Q: The target is a group-specific protein from Bacillaceae, or possibly one domain of it: MTQRYFLAAKKRLPIGIFGRKETKRVERDKAFLGSELDFAAIVVREIKKTEIPSHLRNPFCVSITPEGGQFKNGCETNLKCLQLLFNYIQDMKDELFTLEFYTAWYGEENNPVSNYSELNFKDLVSPLQLILADREYVLLTKKDW
The binder is an antibody Fv with this starting sequence: VH: QVQLQESGPGLVKPSETLSLTCTVSGFSVSKSGWHWVRQAPGKGLEWLGVISPDGKTSYNTPFTSRLTISVDTSKNQFSLKLSSVTAADTAVYYCARHKDSALVHWGQGTLVTVSS VL: EIVLTQSPDFQSVTPKEKVTITCRASQSVDMFLHWYQQKPDQSPKLLIKHANFLESGIPSRFSGSGSGTDFTLTINSLEAEDAATYYCQQSWELPLTFGQGTKLEIK

Predicted complex (target, then binder):
Amino acid sequence: MTQRYFLAAKKRLPIGIFGRKETKRVERDKAFLGSELDFAAIVVREIKKTEIPSHLRNPFCVSITPEGGQFKNGCETNLKCLQLLFNYIQDMKDELFTLEFYTAWYGEENNPVSNYSELNFKDLVSPLQLILADREYVLLTKKDW
Amino acid sequence: QVQLQESGPGLVKPSETLSLTCTVSGFSVSKSGWHWVRQAPGKGLEWLGVISPDGKTSYNTPFTSRLTISVDTSKNQFSLKLSSVTAADTAVYYCARHKDSALVHWGQGTLVTVSS
Amino acid sequence: EIVLTQSPDFQSVTPKEKVTITCRASQSVDMFLHWYQQKPDQSPKLLIKHANFLESGIPSRFSGSGSGTDFTLTINSLEAEDAATYYCQQSWELPLTFGQGTKLEIK
């Protein structure tokens, strides 16, 4: 059972792998040999239009996958993944008026939202605020009122 | 549970100032934006203005010269003053809480009649 | 300021029928469109926020859709208690504006 995370915006969102650090390679072994912390990353991919959750209305949608960790409080790798997501969002906040952030378990993406809230970008001050409950939807916004 | 209740005189003479208070319970008045909305008898809803948590106000255009919205944090209340009233200001007045860009909690409303 | 035009102004409806109310904005309000229900002698009650998110405690027969300028409130199987006036409201920009209202009555 896989928990999926989505961001949607009115502008293209950067894709790729963020935060992974290479430390060592073993010639005959293709496995990553760095620390668990070095391996932990977020992976951002465009998703097919048919796979975009119906709750998301902005045209540019990506999936965000924490690898080597989870978007939860706790261990170092989870906190790294949260920090990477936080930095990803903070790097774009000056270019976006709204950013939709949503999570659901695979196959349940179109089920009713369990909780809706707004959060002004200026009030996003901690990576821990990006921990969502199942089917929680957050609208990040620059609205001043 | 957040609750809002309007209070004030139900009858105001023309040219005088309409003054209403909204008492907030279950939530700090300093932690949200607060709206005033009115409804003339048999008519639709008309937005009057809002006060933000930082004390900044915004008023609907017809009311900018007559309307004042203020907060009293010690009493957990916010208020409306509308000067120079006429019969056209007769309406039910509602206070409402701002949350997630919507008006999520409303008072029960109070009728204010402007009459000689 | 943004004008919201609802349709119809009035509708008499048989229980169990599907009811559709539309709201058209004079300019885009993105997803910042909300729906309220007002029963006689009561204050308005938030039904749907941001076009399609059902407020907690509202029956699932209510739904909303739309973005930009054209929005719809749907009551999938009307019940007698749904007799009320319905308003759309935009929060894209100040001043906040409401639609003129749609009154539903039960036949």
């Amino acid at each position: 059972m896989t928990q999926r995370y989505f961001l949607a915006a009115k502008k293209r969102l950067p894709i790729g792998i963020f935060g992974r650090k290479e430390t060592k390679r073993v010639e005959r072994d293709k496995a990553f040999l760095g620390s668990e912390l070095d391996f932990a990353a977020i992976v951002v991919r465009e998703i097919k239009k048919t796979e975009i959750p119906s709750h998301l209305r902005n045209p540019f949608c990506v999936s965000i996958t924490p690898e080597g960790g989870q978007f939860k409080n706790g261990c170092e790798t989870n906190l790294k993944c949260l920090q990477l997501l936080f930095n990803y969002i903070q790097d774009m906040k000056d270019e976006l008026f709204t950013l939709e952030f949503y999570t659901a378990w695979y196959g349940e993406e179109n089920n009713p939202v369990s909780n809706y809230s707004e959060l002004n970008f200026k009030d996003l001050v901690s990576p821990l605020q990006l921990i969502l409950a199942d089917r929680e939807y957050v609208l990040l916004t620059k609205k001043d009122w | 549970q957040v609750q809002l209740q309007e209070s004030g005189p139900g009858l105001v003479k023309p040219s005088e100032t309409l003054s209403l208070t909204c008492t907030v319970s279950g939530f700090s008045v300093s932690k949200s934006g607060w709206h005033w909305v009115r409804q003339a008898p048999g008519k639709g809803l008309e937005w009057l203005g809002v006060i933000s948590p930082d004390g900044k106000t915004s008023y609907n255009t017809p009311f900018t010269s007559r309307l004042t919205i203020s907060v009293d944090t010690s009493k957990n209340q916010f208020s409306l003053k509308l000067s120079s009233v006429t019969a056209a200001d007769t309406a039910v007045y509602y206070c409402a809480r701002h949350k997630d860009s919507a008006l999520v909690h409303w008072g029960q409303g109070t009728l204010v009649t402007v009459s000689s | 300021e943004i004008v919201l035009t609802q349709s119809p102004d009035f509708q008499s409806v048989t229980p169990k029928e599907k009811v559709t109310i539309t709201c058209r904005a004079s300019q885009s309000v993105d997803m910042f469109l909300h729906w309220y229900q007002q029963k006689p002698d009561q204050s308005p009650k938030l039904l749907i926020k941001h076009a399609n998110f059902l407020e907690s405690g509202i029956p699932s027969r209510f739904s909303g859709s739309g973005s930009g300028t054209d929005f719809t409130l749907t009551i999938n199987s009307l019940e007698a208690e749904d007799a009320a006036t319905y308003y759309c409201q935009q929060s894209w920009e100040l001043p906040l504006t409401f639609g003129q209202g749609t009154k539903l009555e039960i036949k």
Where do they meet?

A: The site spans target strand residues, including Y116, E118 and L139, and loop residues, including R57, F97, K143 and W145. Binder residues are marked HC or LC for heavy or light chain and numbered sequentially along each; unmarked residues are the target's. All structures and binding effects here come from computer models, not measurements.

Q: HC H98 rests against target W145. Is HC H98→N a predicted gain, loss or neutral change for binding?

A: A large loss. The variant has no reliable pose, so its contacts are unknown. Plausibly, asparagine cannot replace the flat ring that histidine offers the tryptophan. The starting design remains the parent sequence.

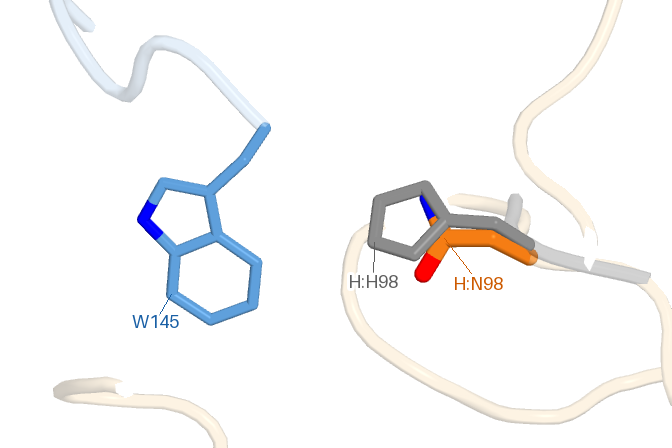
HC H98→N is overlaid on the earlier pose, with the old side chain gray, the new one orange and target W145 blue. These views use one predicted model apiece and draw its polar contacts as dashes; the discussion ignores those that don't recur across predictions.

Q: LC W92 lies against target F97. Is LC W92→N tolerated without loss of affinity?

A: Yes, predicted affinity is about unchanged. Asparagine only grazes K143 and W145, suggesting that the aromatic contact with F97 is dispensable. The parent sequence stays.

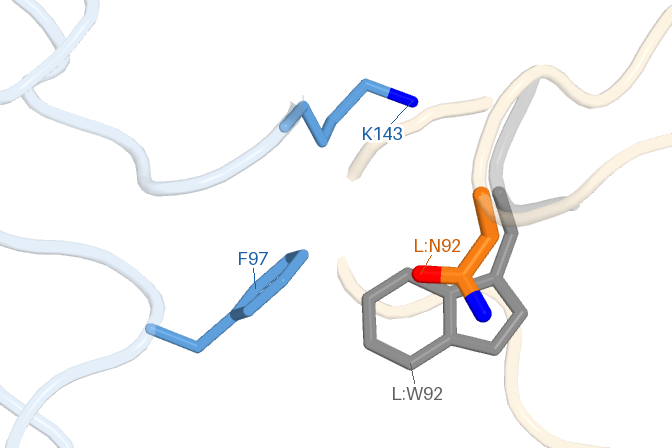
LC W92→N is shown with target F97 and K143.

Q: HC S101 hydrogen-bonds to target E118. After HC S101→N, how well does the antibody bind?

A: Far less well, by prediction, and the substitution is dropped. No dependable pose emerges. Asparagine can also hydrogen-bond, so its extra size or different geometry may be the trouble.

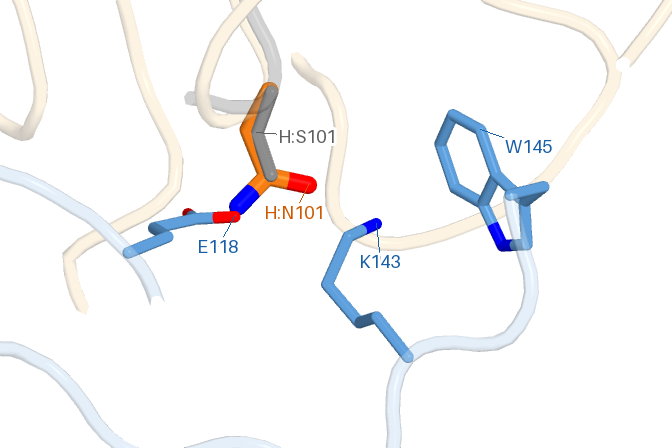
HC S101→N is overlaid on the earlier pose beside target E118, K143 and W145.

Q: HC G33 has no consistent target contact. Is HC G33→K an upgrade over the parent sequence?

A: Yes, a predicted upgrade. Lysine lies against W145 and hydrogen-bonds to its backbone. Its long stem and charged tip probably suit this end of the target chain, which glycine cannot reach. This variant becomes the parent sequence.

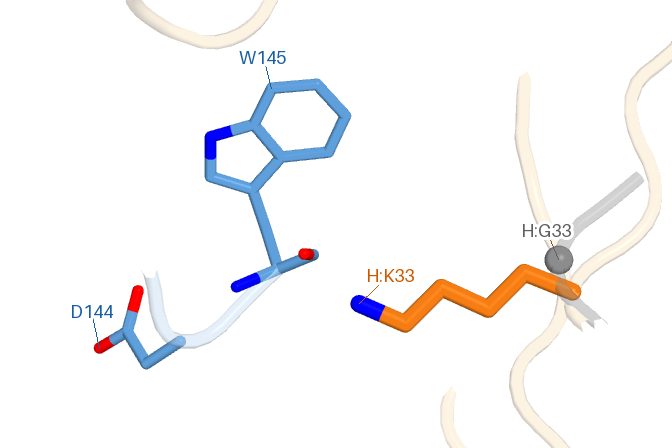
HC G33→K is shown with target D144 and W145.

Q: HC H98 touches W145, HC S101 now bonds to E118 and K143, and LC D30 forms a salt bridge with K10. Would HC H98→Q + HC S101→T + LC D30→I compromise the binder's hold?

A: Yes, it is expected to, severely, so the parent sequence stays. No trustworthy pose shows why. The substitutions remove a ring, add a branch and erase a charge, and any of these could contribute.

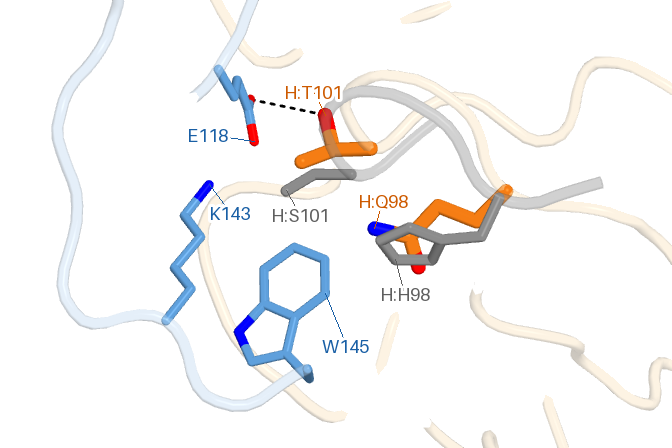
HC S101→T + HC H98→Q are shown with target E118, K143 and W145.

Q: LC F32 nestles against target T98, L139 and K143. Would LC F32→M strengthen the grip?

A: No, the modelled grip weakens. Methionine keeps L139 and K143 but trades T98 for T141. A flexible chain probably fills this patch less well than a rigid ring, and phenylalanine stays.

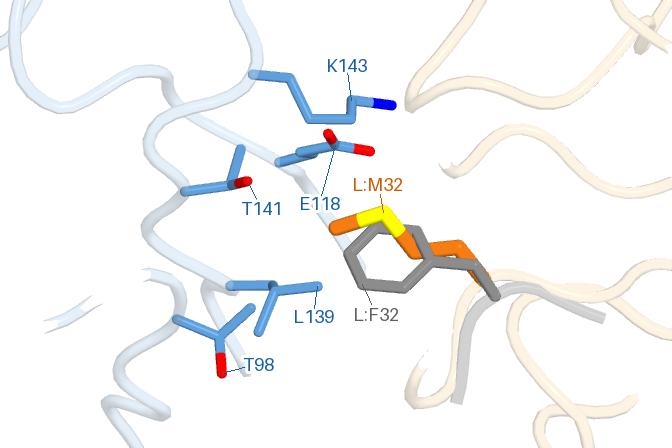
LC F32→M is shown with target T98, E118, L139, T141 and K143.

Q: LC S91 touches W145 and bonds through its own backbone to K143. Is LC S91→R a gain, a loss or neutral?

A: A large predicted loss, so it is not kept. Arginine retains those contacts, forms a salt bridge with E118, leans on K143 and bonds to the backbone of W145. Other bonds appear nearby, but HC D100 loses its packing against E118, HC S101 its bond to K143, and LC H50 its backbone bond to R57. The bulky newcomer seems to disturb more than it repays.

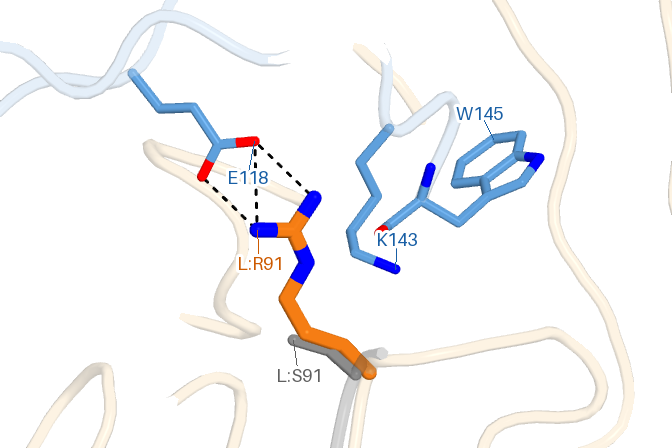
LC S91→R is shown with target E118, K143 and W145.

Q: LC D30 pairs with K10, LC N52 touches R57, and LC W92 touches F97. Is LC D30→E + LC N52→Q + LC W92→N tolerated without loss of affinity?

A: No, predicted affinity falls, and the parent sequence stays. Glutamate meets F97 instead of K10, glutamine keeps R57 and bonds to the backbone of H55, and asparagine merely brushes F97, K143 and W145. Since LC W92→N alone is neutral in the starting design, suspicion falls on the other two, perhaps the lost salt bridge, but neither is isolated.

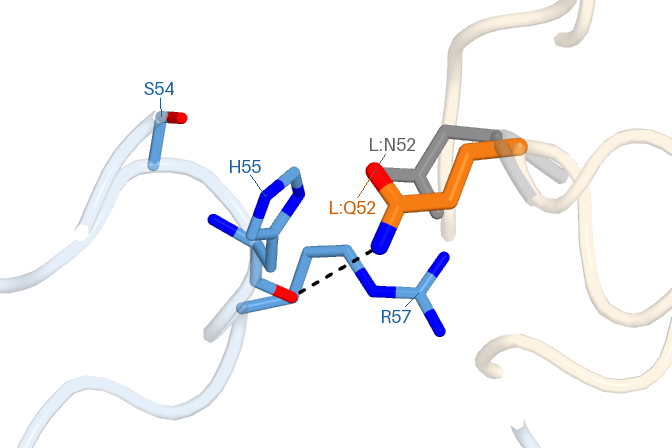
LC N52→Q is shown with target S54, H55 and R57.

Q: LC E93 hardly reaches target W145. How well does the antibody bind after LC E93→R?

A: About as well as before, by prediction. Arginine also just skims W145, so the position is probably too peripheral for a charge reversal to matter. It is not carried forward.

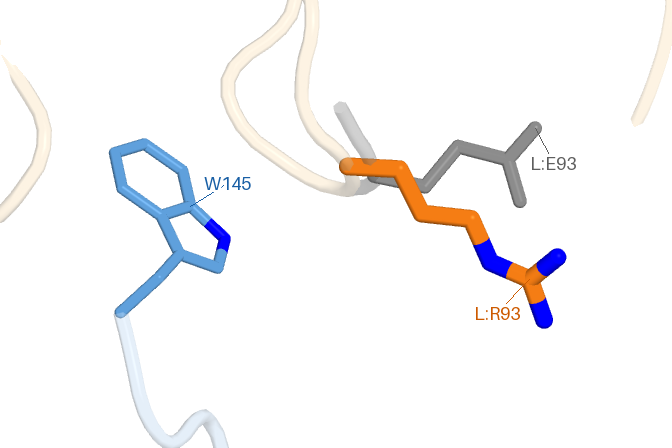
LC E93→R is shown with target W145.

Q: HC S101 hydrogen-bonds to both E118 and K143. Is HC S101→R an upgrade over the parent sequence?

A: No, it is a steep predicted downgrade, and serine stays. Arginine forms a salt bridge with E118, presses against it, K143 and W145, and bonds to the backbone of W145. Meanwhile HC K33 stops packing against W145, and LC F32 loses T98 and K143. Together with the asparagine result, this suggests room for only a small side chain.

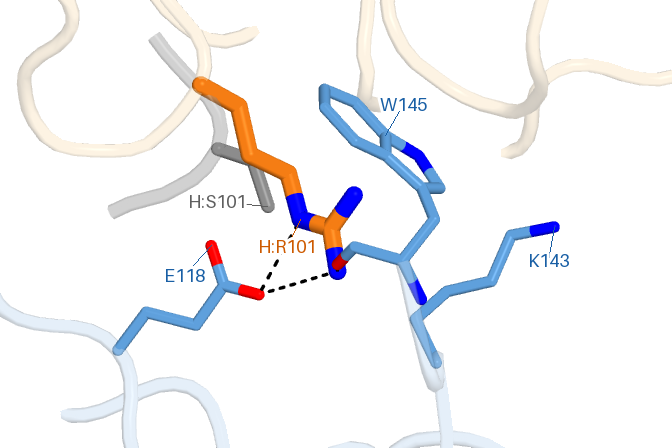
HC S101→R is shown with target E118, K143 and W145.

Q: HC S28 has no lasting target contact, and LC A51 only grazes R57. LC H50 lies against Y116, hydrogen-bonds to Y116 and E118, and bonds through its backbone to R57. Would HC S28→P + LC H50→G + LC A51→G compromise the hold?

A: Unlikely; the hold is predicted to tighten, and this becomes the parent sequence. HC P28 stays clear of the target, LC G51 still grazes R57, and LC G50 keeps only the backbone bond, while LC F32 gains contact with E118. Removing histidine may let that phenylalanine settle in, or the loops may adopt more favorable shapes. No single substitution can take the credit.

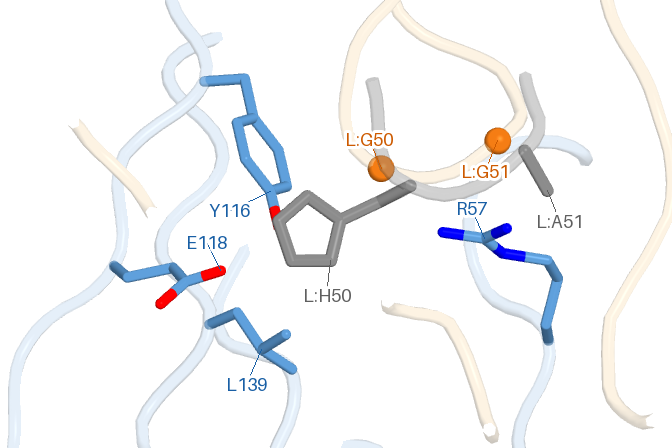
LC H50→G + LC A51→G are shown with target R57, Y116, E118 and L139.

Q: LC G50 and LC N52 both contact R57, while LC S91 meets K143 and W145. Would LC G50→N + LC N52→D + LC S91→R strengthen the grip?

A: No, the computed grip weakens, so the parent sequence stands. Asparagine adds a bond to Y116, aspartate leaves R57 to bond with H55, and arginine again pairs with E118. Despite further new bonds, HC K33 loses its bond to W145, HC S101 its bond to K143, and LC F32 its contact with E118. Crowding by arginine would fit its earlier result, though the other substitutions may contribute.

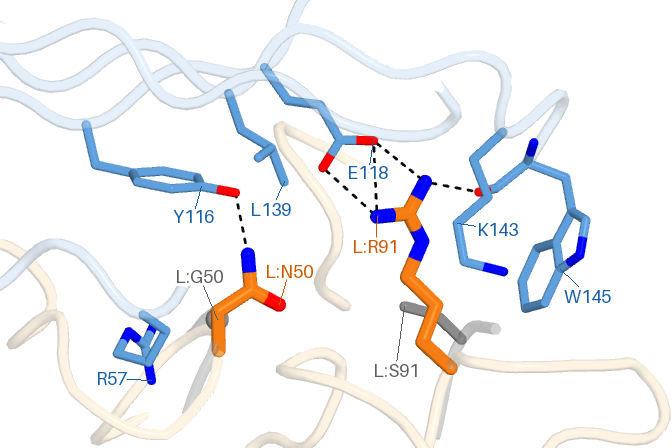
LC S91→R + LC G50→N are shown with target R57, Y116, E118, L139, K143 and W145.

Q: LC G50 bonds through its backbone to R57, LC N52 rests on R57, and LC W92 on F97. Is LC G50→H + LC N52→Q + LC W92→D a gain, a loss or neutral?

A: A predicted loss, and none is kept. Histidine regains its bond to E118 while LC F32 loses that neighbor. Glutamine adds a bond to the backbone of H55, and aspartate makes only glancing contact with F97, K143 and W145. This fits the idea that LC position 50 is best left small, without proving it.

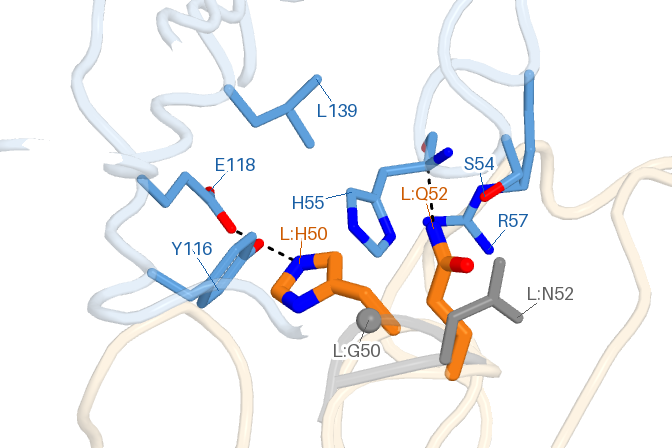
LC G50→H + LC N52→Q are shown with target S54, H55, R57, Y116, E118 and L139.

Q: LC W92 still lies against F97. In this parent sequence, is LC W92→N tolerated without loss of affinity?

A: Yes, and predicted affinity even improves, so it is carried forward. Asparagine now keeps the F97 contact, LC F32 also reaches F97, and HC S101 gains packing against W145. The smaller residue may let its neighbors settle closer. The same substitution is neutral in the starting design, so its value apparently depends on the changes made since.

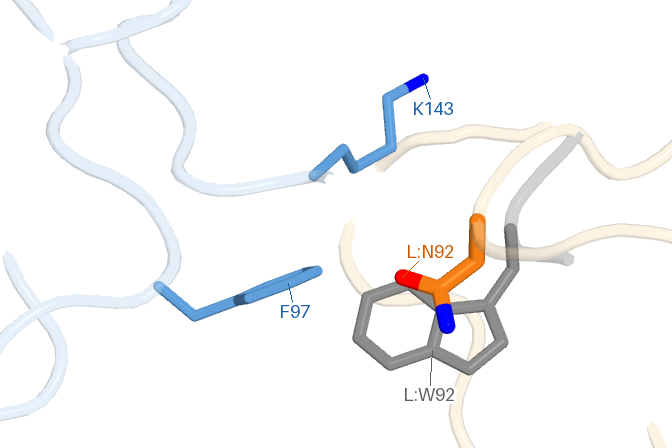
LC W92→N is shown beside target F97 and K143.

Q: Which variant ranks highest overall?

A: The one carrying HC S28→P + HC G33→K + LC H50→G + LC A51→G + LC W92→N. It is predicted to bind far better than the start, with a confidently modelled interface.
Its sequence is: VH: QVQLQESGPGLVKPSETLSLTCTVSGFPVSKSKWHWVRQAPGKGLEWLGVISPDGKTSYNTPFTSRLTISVDTSKNQFSLKLSSVTAADTAVYYCARHKDSALVHWGQGTLVTVSS VL: EIVLTQSPDFQSVTPKEKVTITCRASQSVDMFLHWYQQKPDQSPKLLIKGGNFLESGIPSRFSGSGSGTDFTLTINSLEAEDAATYYCQQSNELPLTFGQGTKLEIK

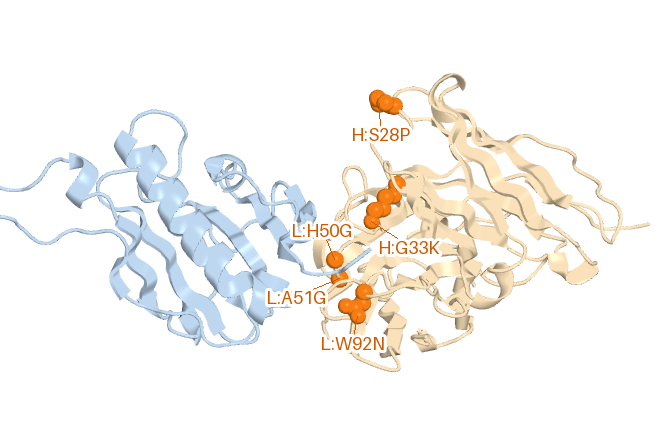
The whole complex is shown with the target pale blue, the binder pale orange and side chains that differ from the start as orange spheres.

Q: What does this target want from a binder?

A: The predictions favor surrounding target W145 with the ring of HC H98 and the long reach of HC K33, alongside LC L94 and LC L96, which are never varied. Near target E118 and K143, they favor small serines at HC 101 and LC 91. The patch around T98 and L139 suits the aromatic LC F32, and the preferred combination has glycines at LC 50 and 51 with asparagine at LC 92.

The modelled interface also uses LC D30 against K10 and LC N52 against R57, though these change only in combinations. HC D100, LC M31 and LC F53 add broad contacts, with no alternatives compared.

The predictions argue against giving up the rings at HC 98 and LC 32, enlarging HC 101, or putting arginine at LC 91. A new salt bridge to E118 appears not to pay when it disrupts the contacts around it.